A short helix carrying both greasy and charged side chains poses a double problem for an antibody: the hydrocarbon must be covered without leaving the neighbouring charges short of partners. The site considered here, on a selenoprotein from Halobacteriales, added glycines that left stretches of backbone open to approach. The binder was an antibody Fv, and mutations were tried on it in succession. All structures and binding outcomes below came from computational prediction, and none was measured.

Target sequence: MRVEIDYCEACGGLGMAIEVRDAVIQDCGEVVEDVDLTPVDDGSFRVFVDGAEVFTTDAEEYDLASVTQTVCQAAK

Starting design: VH: EVQLVQSGAEVKKPGSSVKVSCKASGGTFSYSSINWVRQAPGQGLEWMGGIIPYFDIANYAQKFQGRVTITADESTSTAYMELSSLRSEDTAVYFCARIDLFNNRGFDIWGQGTMVTVSS VL: QSVLTQPPSASGTPGLRVTISCSGSSSLMGSNNVNWYQHLPGTAPKLLIHSKNSRASGVPDRFSGSKSGTSASLAISGLQSEDEADYYCAARDYTQRVAVFGGGTKLTVL

The two are predicted to dock like this:
């Protein structure tokens, strides 16, 4: 399973991207081949599993546990 | 509650190297960019380089490329800046400063500064 | 080699308004955020304005920032003697992950 995270670096999205990547590796790293972080310019934060978008937000706030569970369940 | 504490003042001879430390406390070191900014007497602030400890990747100002090395140790939450081939012009106060990667709003926390004096 | 240009000095009268300009190339200033720092000699610099016009935590409302094209400005209204300091603009290139400071402006309150 491949995970991609698109983040807005100018918006501070890199912190969220790192936090989600670490949580995914910790919680379901056995089924995840890699987690790629890609900077984007449109202010978005999006998470993809095998090319399918499973999470998106434009907000600064999110529930890390909920996002991590969504990604790990999509990998199954 | 996030603090950056730097190592003490140094007196160095021309041609030597100096290594300044910057220890982070009260926050998450991995979710930071740690940067080095200096000020020579009578001069302005000058960005030297920075590192994102999570990636262990440093970037440098072109002026310092080849003379500066910035490293990080996540286990001790400490960043280091080493400047080699010292000259009298390198006499300055050296600051470390952090960027919070969750907001990327600039250098919001600064160390106290480390005076480096280069004299023969 | 990226450069941010500031006037080397500025002065203002207590209670009035002063502005400090900052300009740079379109590649440095066009899409990048501009930050402002206050520096009192003998201390560490302090972030005043981030993201061109947002005040950092604890910064009084009399400080404001703006940016238009390749130019940015710091404005201080209701000028006080404690505002006498050096002021720096800075920009970051997020693609190259480098930063640039302006030459600084020494503000005198008369």
């Amino acid at each position: 399973m491949r995970v991609e995270i698109d983040y807005c670096e100018a918006c501070g999205g890199l912190g969220m991207a790192i936090e989600v990547r670490d949580a995914v590796i910790q919680d379901c790293g056995e089924v995840v081949e890699d987690v790629d972080l890609t900077p984007v310019d449109d202010g978005s934060f999006r998470v993809f599993v095998d090319g399918a978008e499973v999470f998106t937000t434009d907000a600064e706030e999110y529930d890390l546990a909920s996002v991590t569970q969504t990604v790990c369940q999509a990998a199954k | 509650e996030v603090q950056l504490v730097q190592s003490g003042a140094e007196v160095k001879k021309p041609g030597s190297s100096v290594k300044v430390s910057c220890k982070a406390s009260g926050g998450t070191f991995s979710y930071s960019s740690i940067n080095w900014v200096r000020q020579a007497p009578g001069q302005g602030l000058e960005w030297m380089g920075g590192i994102i400890p999570y990636f262990d990747i440093a970037n440098y100002a072109q002026k310092f490329q080849g003379r500066v090395t910035i490293t990080a140790d996540e286990s001790t939450s400490t960043a280091y800046m080493e400047l080699s081939s010292l000259r009298s012009e390198d006499t300055a106060v050296y600051f470390c400063a952090r960027i919070d990667l969750f907001n990327n709003r600039g250098f919001d926390i600064w160390g106290q500064g480390t005076m480096v004096t280069v004299s023969s | 080699q990226s450069v941010l240009t500031q006037p080397p000095s500025a002065s203002g009268t207590p209670g009035l308004r002063v502005t400090i300009s900052c300009s740079g190339s379109s590649s440095l200033m066009g899409s990048n955020n501009v930050n402002w720092y206050q520096h009192l000699p003998g201390t560490a610099p302090k972030l005043l304005i981030h993201s061109k016009n947002s005040r950092a935590s604890g910064v009084p409302d009399r400080f404001s920032g703006s940016k238009s094209g390749t130019s940015a400005s710091l404005a201080i209204s209701g000028l006080q003697s404690e505002d006498e300091a050096d002021y720096y603009c800075a920009a970051r290139d997020y693609t190259q992950r480098v930063a640039v400071f302006g030459g600084g402006t020494k503000l005198t309150v008369l």

Residues are numbered sequentially along each chain, not by an antibody convention, and binder residues carry the label VH or VL.

In the starting model, VH Y31 lay against target I18 and E19, while VH Y54 rested on I18 and D22 and hydrogen-bonded to R21 and D22. VH F55 covered target L14, I18 and L37. From CDR-H3, VH L101 met target L14 and made a backbone-to-backbone hydrogen bond with G15, VH F102 spread over G15, M16 and E19, and VH N104 bonded to the backbone of E9. VL Y94 touched target A10, and VL R97 formed a salt bridge with E9.

The first mutant combined VL N33→D with VL Y94→F and was predicted to boost binding. VL position 33, in CDR-L1, had no lasting contact with the target in either form. The CDR-L3 ring at VL 94 stayed on target A10, whose methyl group has no use for a hydroxyl, and VL R97 now lay against E9 as well as pairing with its charge. A less polar ring may have suited this spot, although the two mutations could not be credited separately. Both were carried forward.

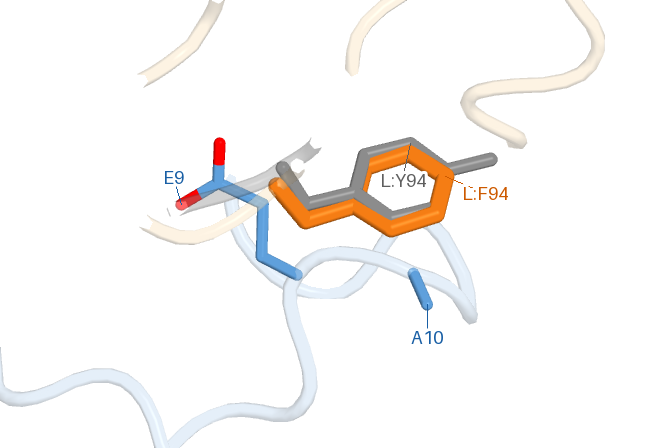
VL Y94→F beside target E9 and A10, with the old side chain in gray, the new one in orange and target residues in blue. In every panel, a dashed line is a polar contact in that particular model; some don't hold up in repeat predictions, and the text doesn't count them.

VH Y31→L with VH F102→S was predicted to diminish binding. The CDR-H1 leucine kept the tyrosine's contacts with target I18 and E19 and added G15. The serine, however, only grazed target C11, G12 and G15, where phenylalanine had covered G15, M16 and E19, and VH F55 slipped off I18. A glycine in a helix leaves a flat patch that a ring can lie on, so uncovering it was a plausible cause.

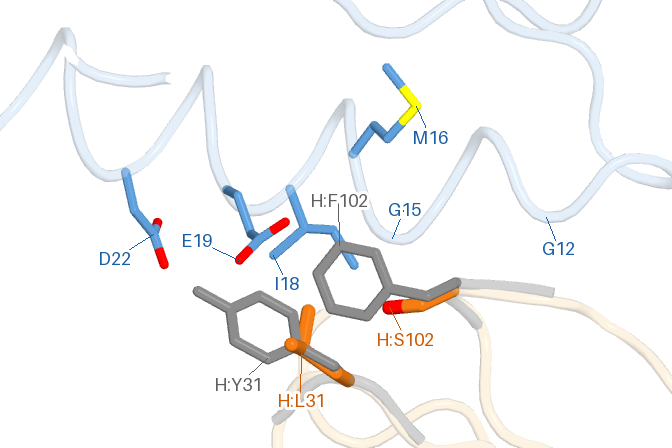
VH Y31→L and VH F102→S near target G15, M16, I18 and E19.

For VL F94→Y together with VL R97→I, the prediction was sharply diminished binding. No reliable bound arrangement emerged. In the best design so far, the arginine had hydrogen-bonded to target Y7 and both leaned on and paired with E9. Isoleucine could supply neither charge nor hydrogen bond, which probably mattered, though the restored hydroxyl at VL 94 may have contributed.

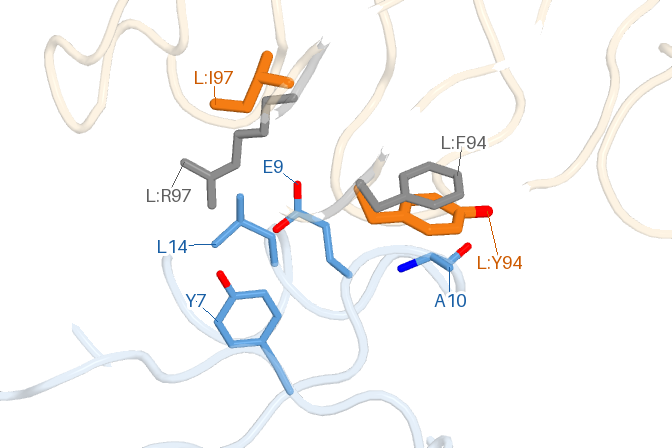
VL F94→Y and VL R97→I with target Y7, E9 and A10.

The adjacent CDR-H3 mutations VH F102→T and VH N103→P were expected to diminish binding greatly. The model could not place this mutant with confidence. Threonine was too short to replace the ring over target G15, M16 and E19. The asparagine had merely brushed target A10, C11 and G12, but proline removes a backbone NH and restricts loop shape, so either mutation could have been responsible.

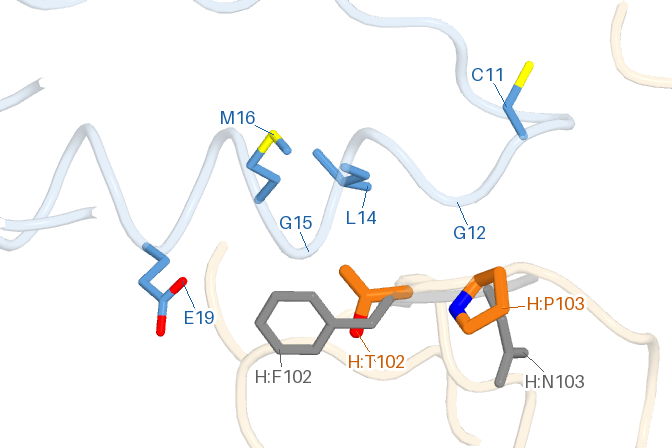
VH F102→T and VH N103→P near target C11, G12, G15, M16 and E19.

Pairing VH F55→R with VH L101→Y was predicted to diminish binding severely, and gave no dependable model of the complex. Both original residues had rested on target L14. One mutation brought a charge to the hydrocarbon patch of L14, I18 and L37, and the other put a bulky ring where the binder's backbone approached G15. Either could have disrupted the fit.

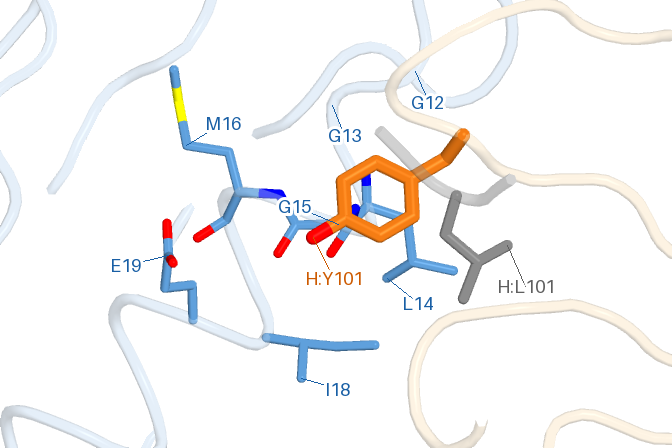
VH L101→Y with target L14, G15 and I18.

A large predicted drop in binding followed VH L101→T with VL F94→Y. Threonine kept both the contact with target L14 and the backbone bond to G15, and tyrosine still touched A10. Only the contact between VH F55 and target I18 disappeared, so the contacts did not explain the size of the effect. A smaller, more polar side chain may have shielded L14 less well.

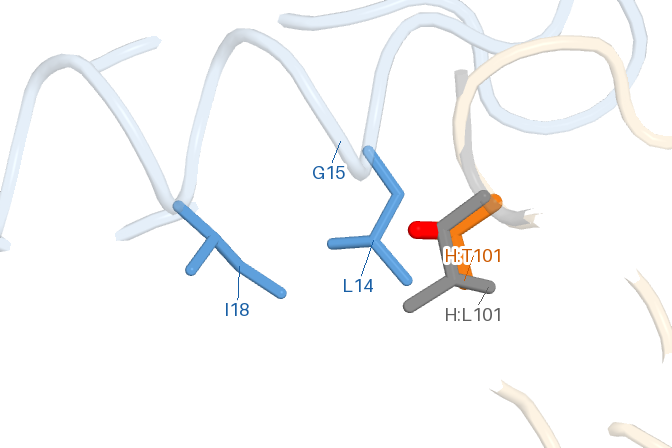
VH L101→T beside target L14, G15 and I18.

VH Y54→R and VH F102→L together were predicted to diminish binding markedly, leaving the binder's position uncertain. The CDR-H2 tyrosine had hydrogen-bonded to both target R21 and D22. Arginine might pair with the aspartate, but would face a like charge in R21. Leucine at VH 102 remained hydrophobic but lacked the flat face that had lain across target G15.

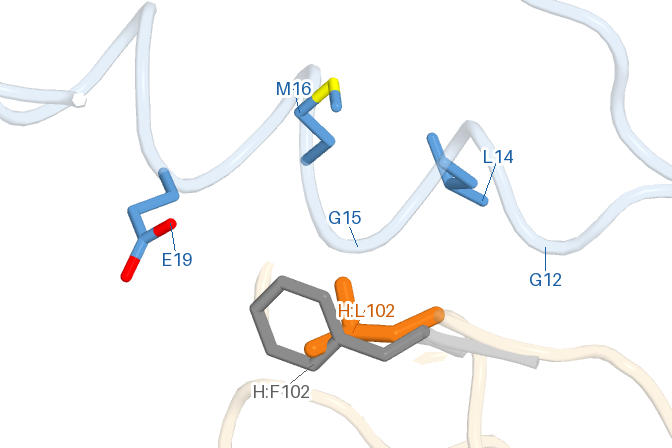
VH F102→L near target G15, M16 and E19.

The mutant carrying VH S30→N and VH F55→L was predicted to boost binding. Asparagine, like serine, scarcely reached target I18. Leucine kept target L14 but gave up I18 and L37, while VH I52 came into contact with L14. The smaller side chain may have let CDR-H2 settle more closely around L14, although a contribution from VH N30 could not be excluded. This became the best design so far, and later mutants were built on it.

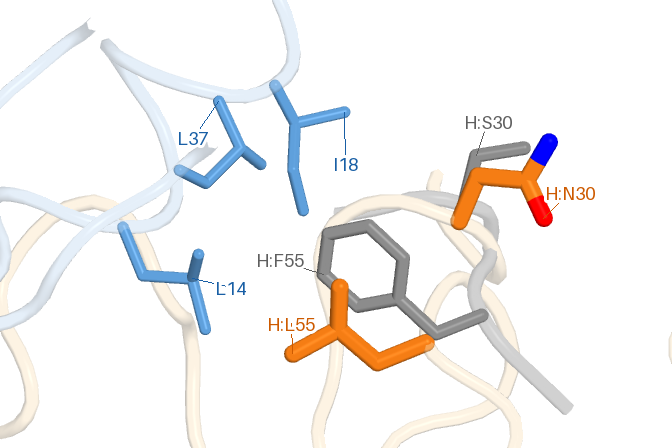
VH S30→N and VH F55→L with target L14, I18 and L37.

With VH F102→M and VL F94→L, predicted binding was greatly diminished. Leucine still met target A10, and methionine retained G15 and E19 but missed M16. VH L101 lost both L14 and its backbone bond to G15, VH N104 switched from the backbone of target E9 to that of G12, and VH Y31 gained a hydrogen bond to D22. The pattern suggested that CDR-H3 had shifted, and that the new bonds did not compensate.

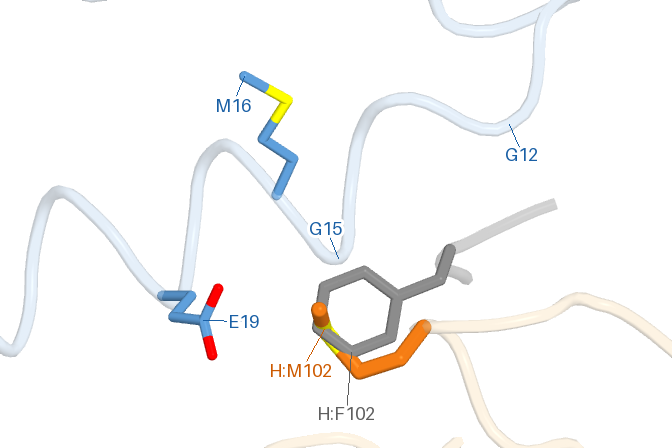
VH F102→M near target G12, G15, M16 and E19.

VH I99→K plus VH N103→F was also computed to diminish binding steeply. No trustworthy complex was obtained. The isoleucine had made no sustained target contact and the asparagine only glancing ones, so lost contacts offered little explanation. A new charge at the base of CDR-H3, or a large ring beside target C11 and G12, may have disturbed the loop.

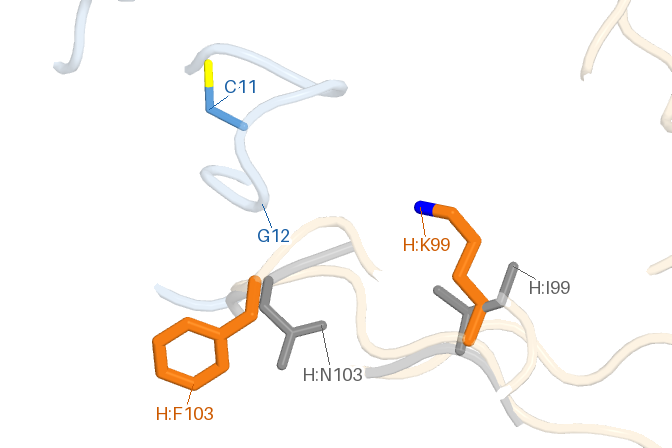
VH I99→K and VH N103→F with target C11 and G12.

The conservative pair VH Y31→F and VH L55→I was predicted to diminish binding by a wide margin. Phenylalanine kept target I18 and E19 and added G15, but isoleucine lost the leucine's hold on L14. Branching nearer the backbone may have pointed it away from the target, though the missing hydroxyl at VH 31 could also have counted.

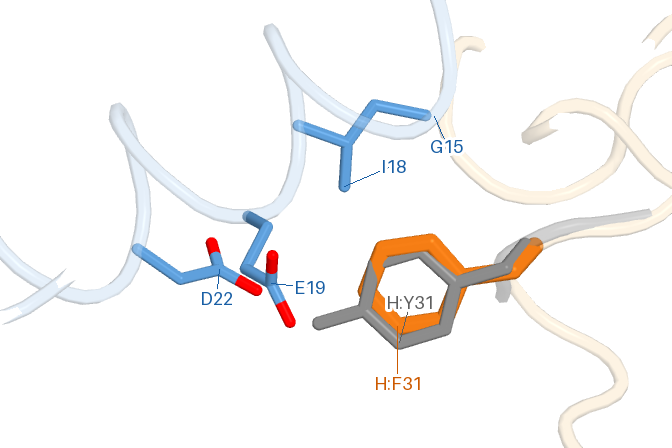
VH Y31→F beside target G15, I18, E19 and D22.

Combining VH F102→Y with VL F94→I greatly diminished predicted binding, and the model settled on no convincing arrangement. The first mutation added a hydroxyl to the ring over target G15, M16 and E19, and the second removed the ring from A10. Crowding at one site or poorer coverage at the other was possible.

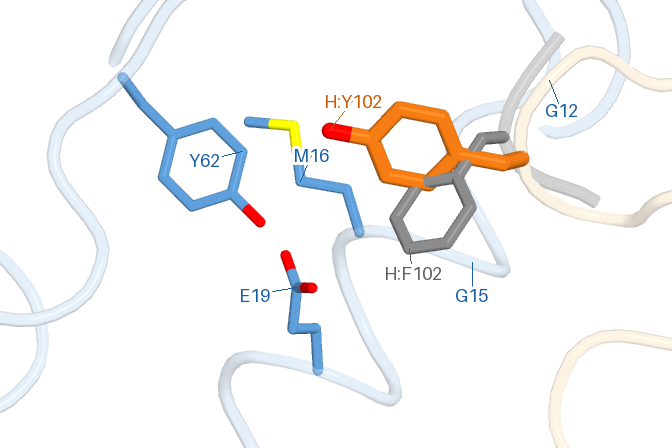
VH F102→Y near target G15, M16, E19 and Y62.

VH Y54→F with VL F94→T was predicted to diminish binding drastically. Again the placement was unreliable. Phenylalanine could in principle still lie against target I18, R21 and D22, but had no hydroxyl for hydrogen bonding to the charged pair. Threonine meanwhile offered target A10 much less hydrophobic surface.

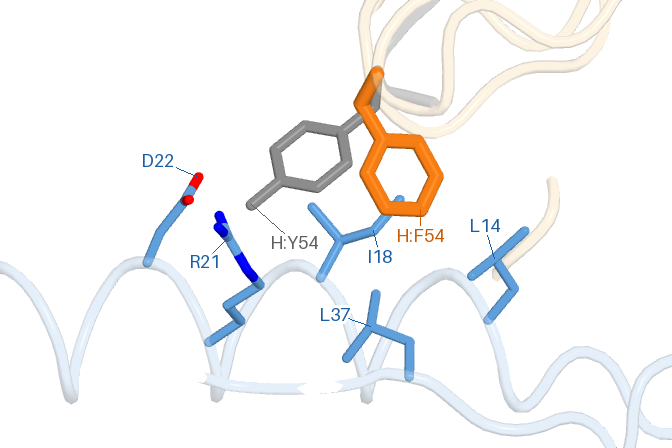
VH Y54→F with target I18, R21 and D22.

When VH Y54→F was instead accompanied by VH Y31→D, the expected loss of binding was again large, with no well-defined complex. Aspartate replaced a ring that had rested on target I18 and E19, bringing negative charge toward an already acidic surface. The repeated result was consistent with a role for the VH Y54 hydroxyl, but neither mutant isolated it.

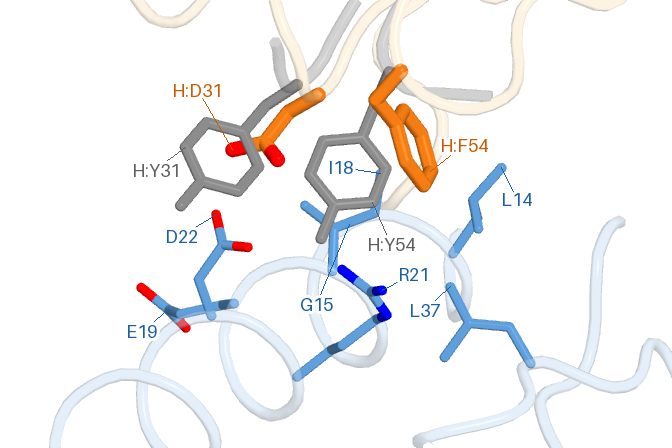
VH Y31→D and VH Y54→F near target I18, E19, R21 and D22.

VL V34→I with VL T95→S was predicted to leave binding essentially unchanged. Neither position, in CDR-L1 and CDR-L3 respectively, engaged the target persistently before or after, which fitted the small effect. The mutations were not kept.

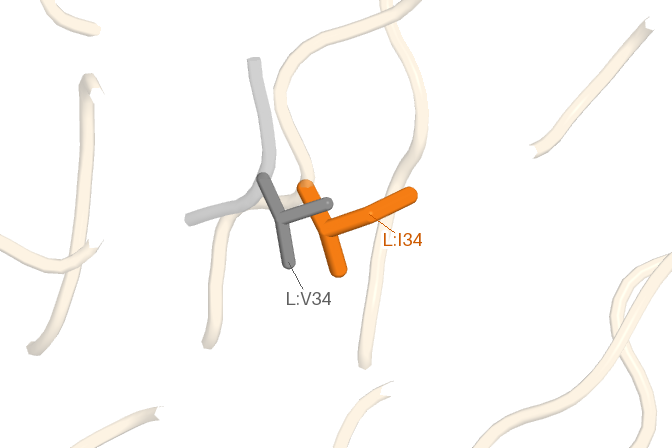
VL V34→I, with no target residue close enough to be drawn.

The best design overall therefore carried VL N33→D, VL Y94→F, VH S30→N and VH F55→L. Its interface was modelled with confidence, and it was predicted to bind far better than the starting design.

Final design: VH: EVQLVQSGAEVKKPGSSVKVSCKASGGTFNYSSINWVRQAPGQGLEWMGGIIPYLDIANYAQKFQGRVTITADESTSTAYMELSSLRSEDTAVYFCARIDLFNNRGFDIWGQGTMVTVSS VL: QSVLTQPPSASGTPGLRVTISCSGSSSLMGSNDVNWYQHLPGTAPKLLIHSKNSRASGVPDRFSGSKSGTSASLAISGLQSEDEADYYCAARDFTQRVAVFGGGTKLTVL

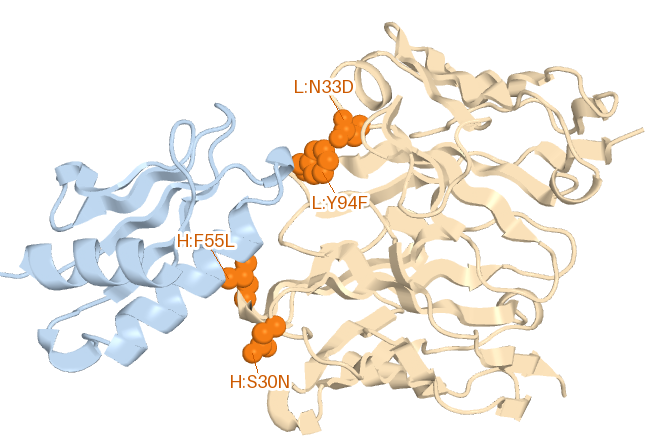
The whole final complex, with the target in pale blue, the binder in pale orange and side chains that differ from the start as orange spheres.

Taken together, the predictions favored a hydrophobic centre with matched polar partners at its edges. Target L14 was best enclosed by the aliphatic VH I52, L55 and L101, with the last also bonding through its backbone to G15. Phenylalanine was favored at VH 102 over target G15 and M16, and at VL 94 against A10. Tyrosine was favored at VH 31 on target I18 and E19, and at VH 54, where it could hydrogen-bond to R21 and D22. Target E9 was served by the positive charge of VL R97 and a backbone bond from VH N104.

Because mutations came in pairs, these preferences remained inferences. The predictions argued against replacing the VH 102 ring, removing the polar groups at VH 54 or VL 97, placing charge against target L14 or acid near E19, and introducing proline, bulk or charge into CDR-H3. Even a change as small as leucine to isoleucine could not be assumed to be harmless.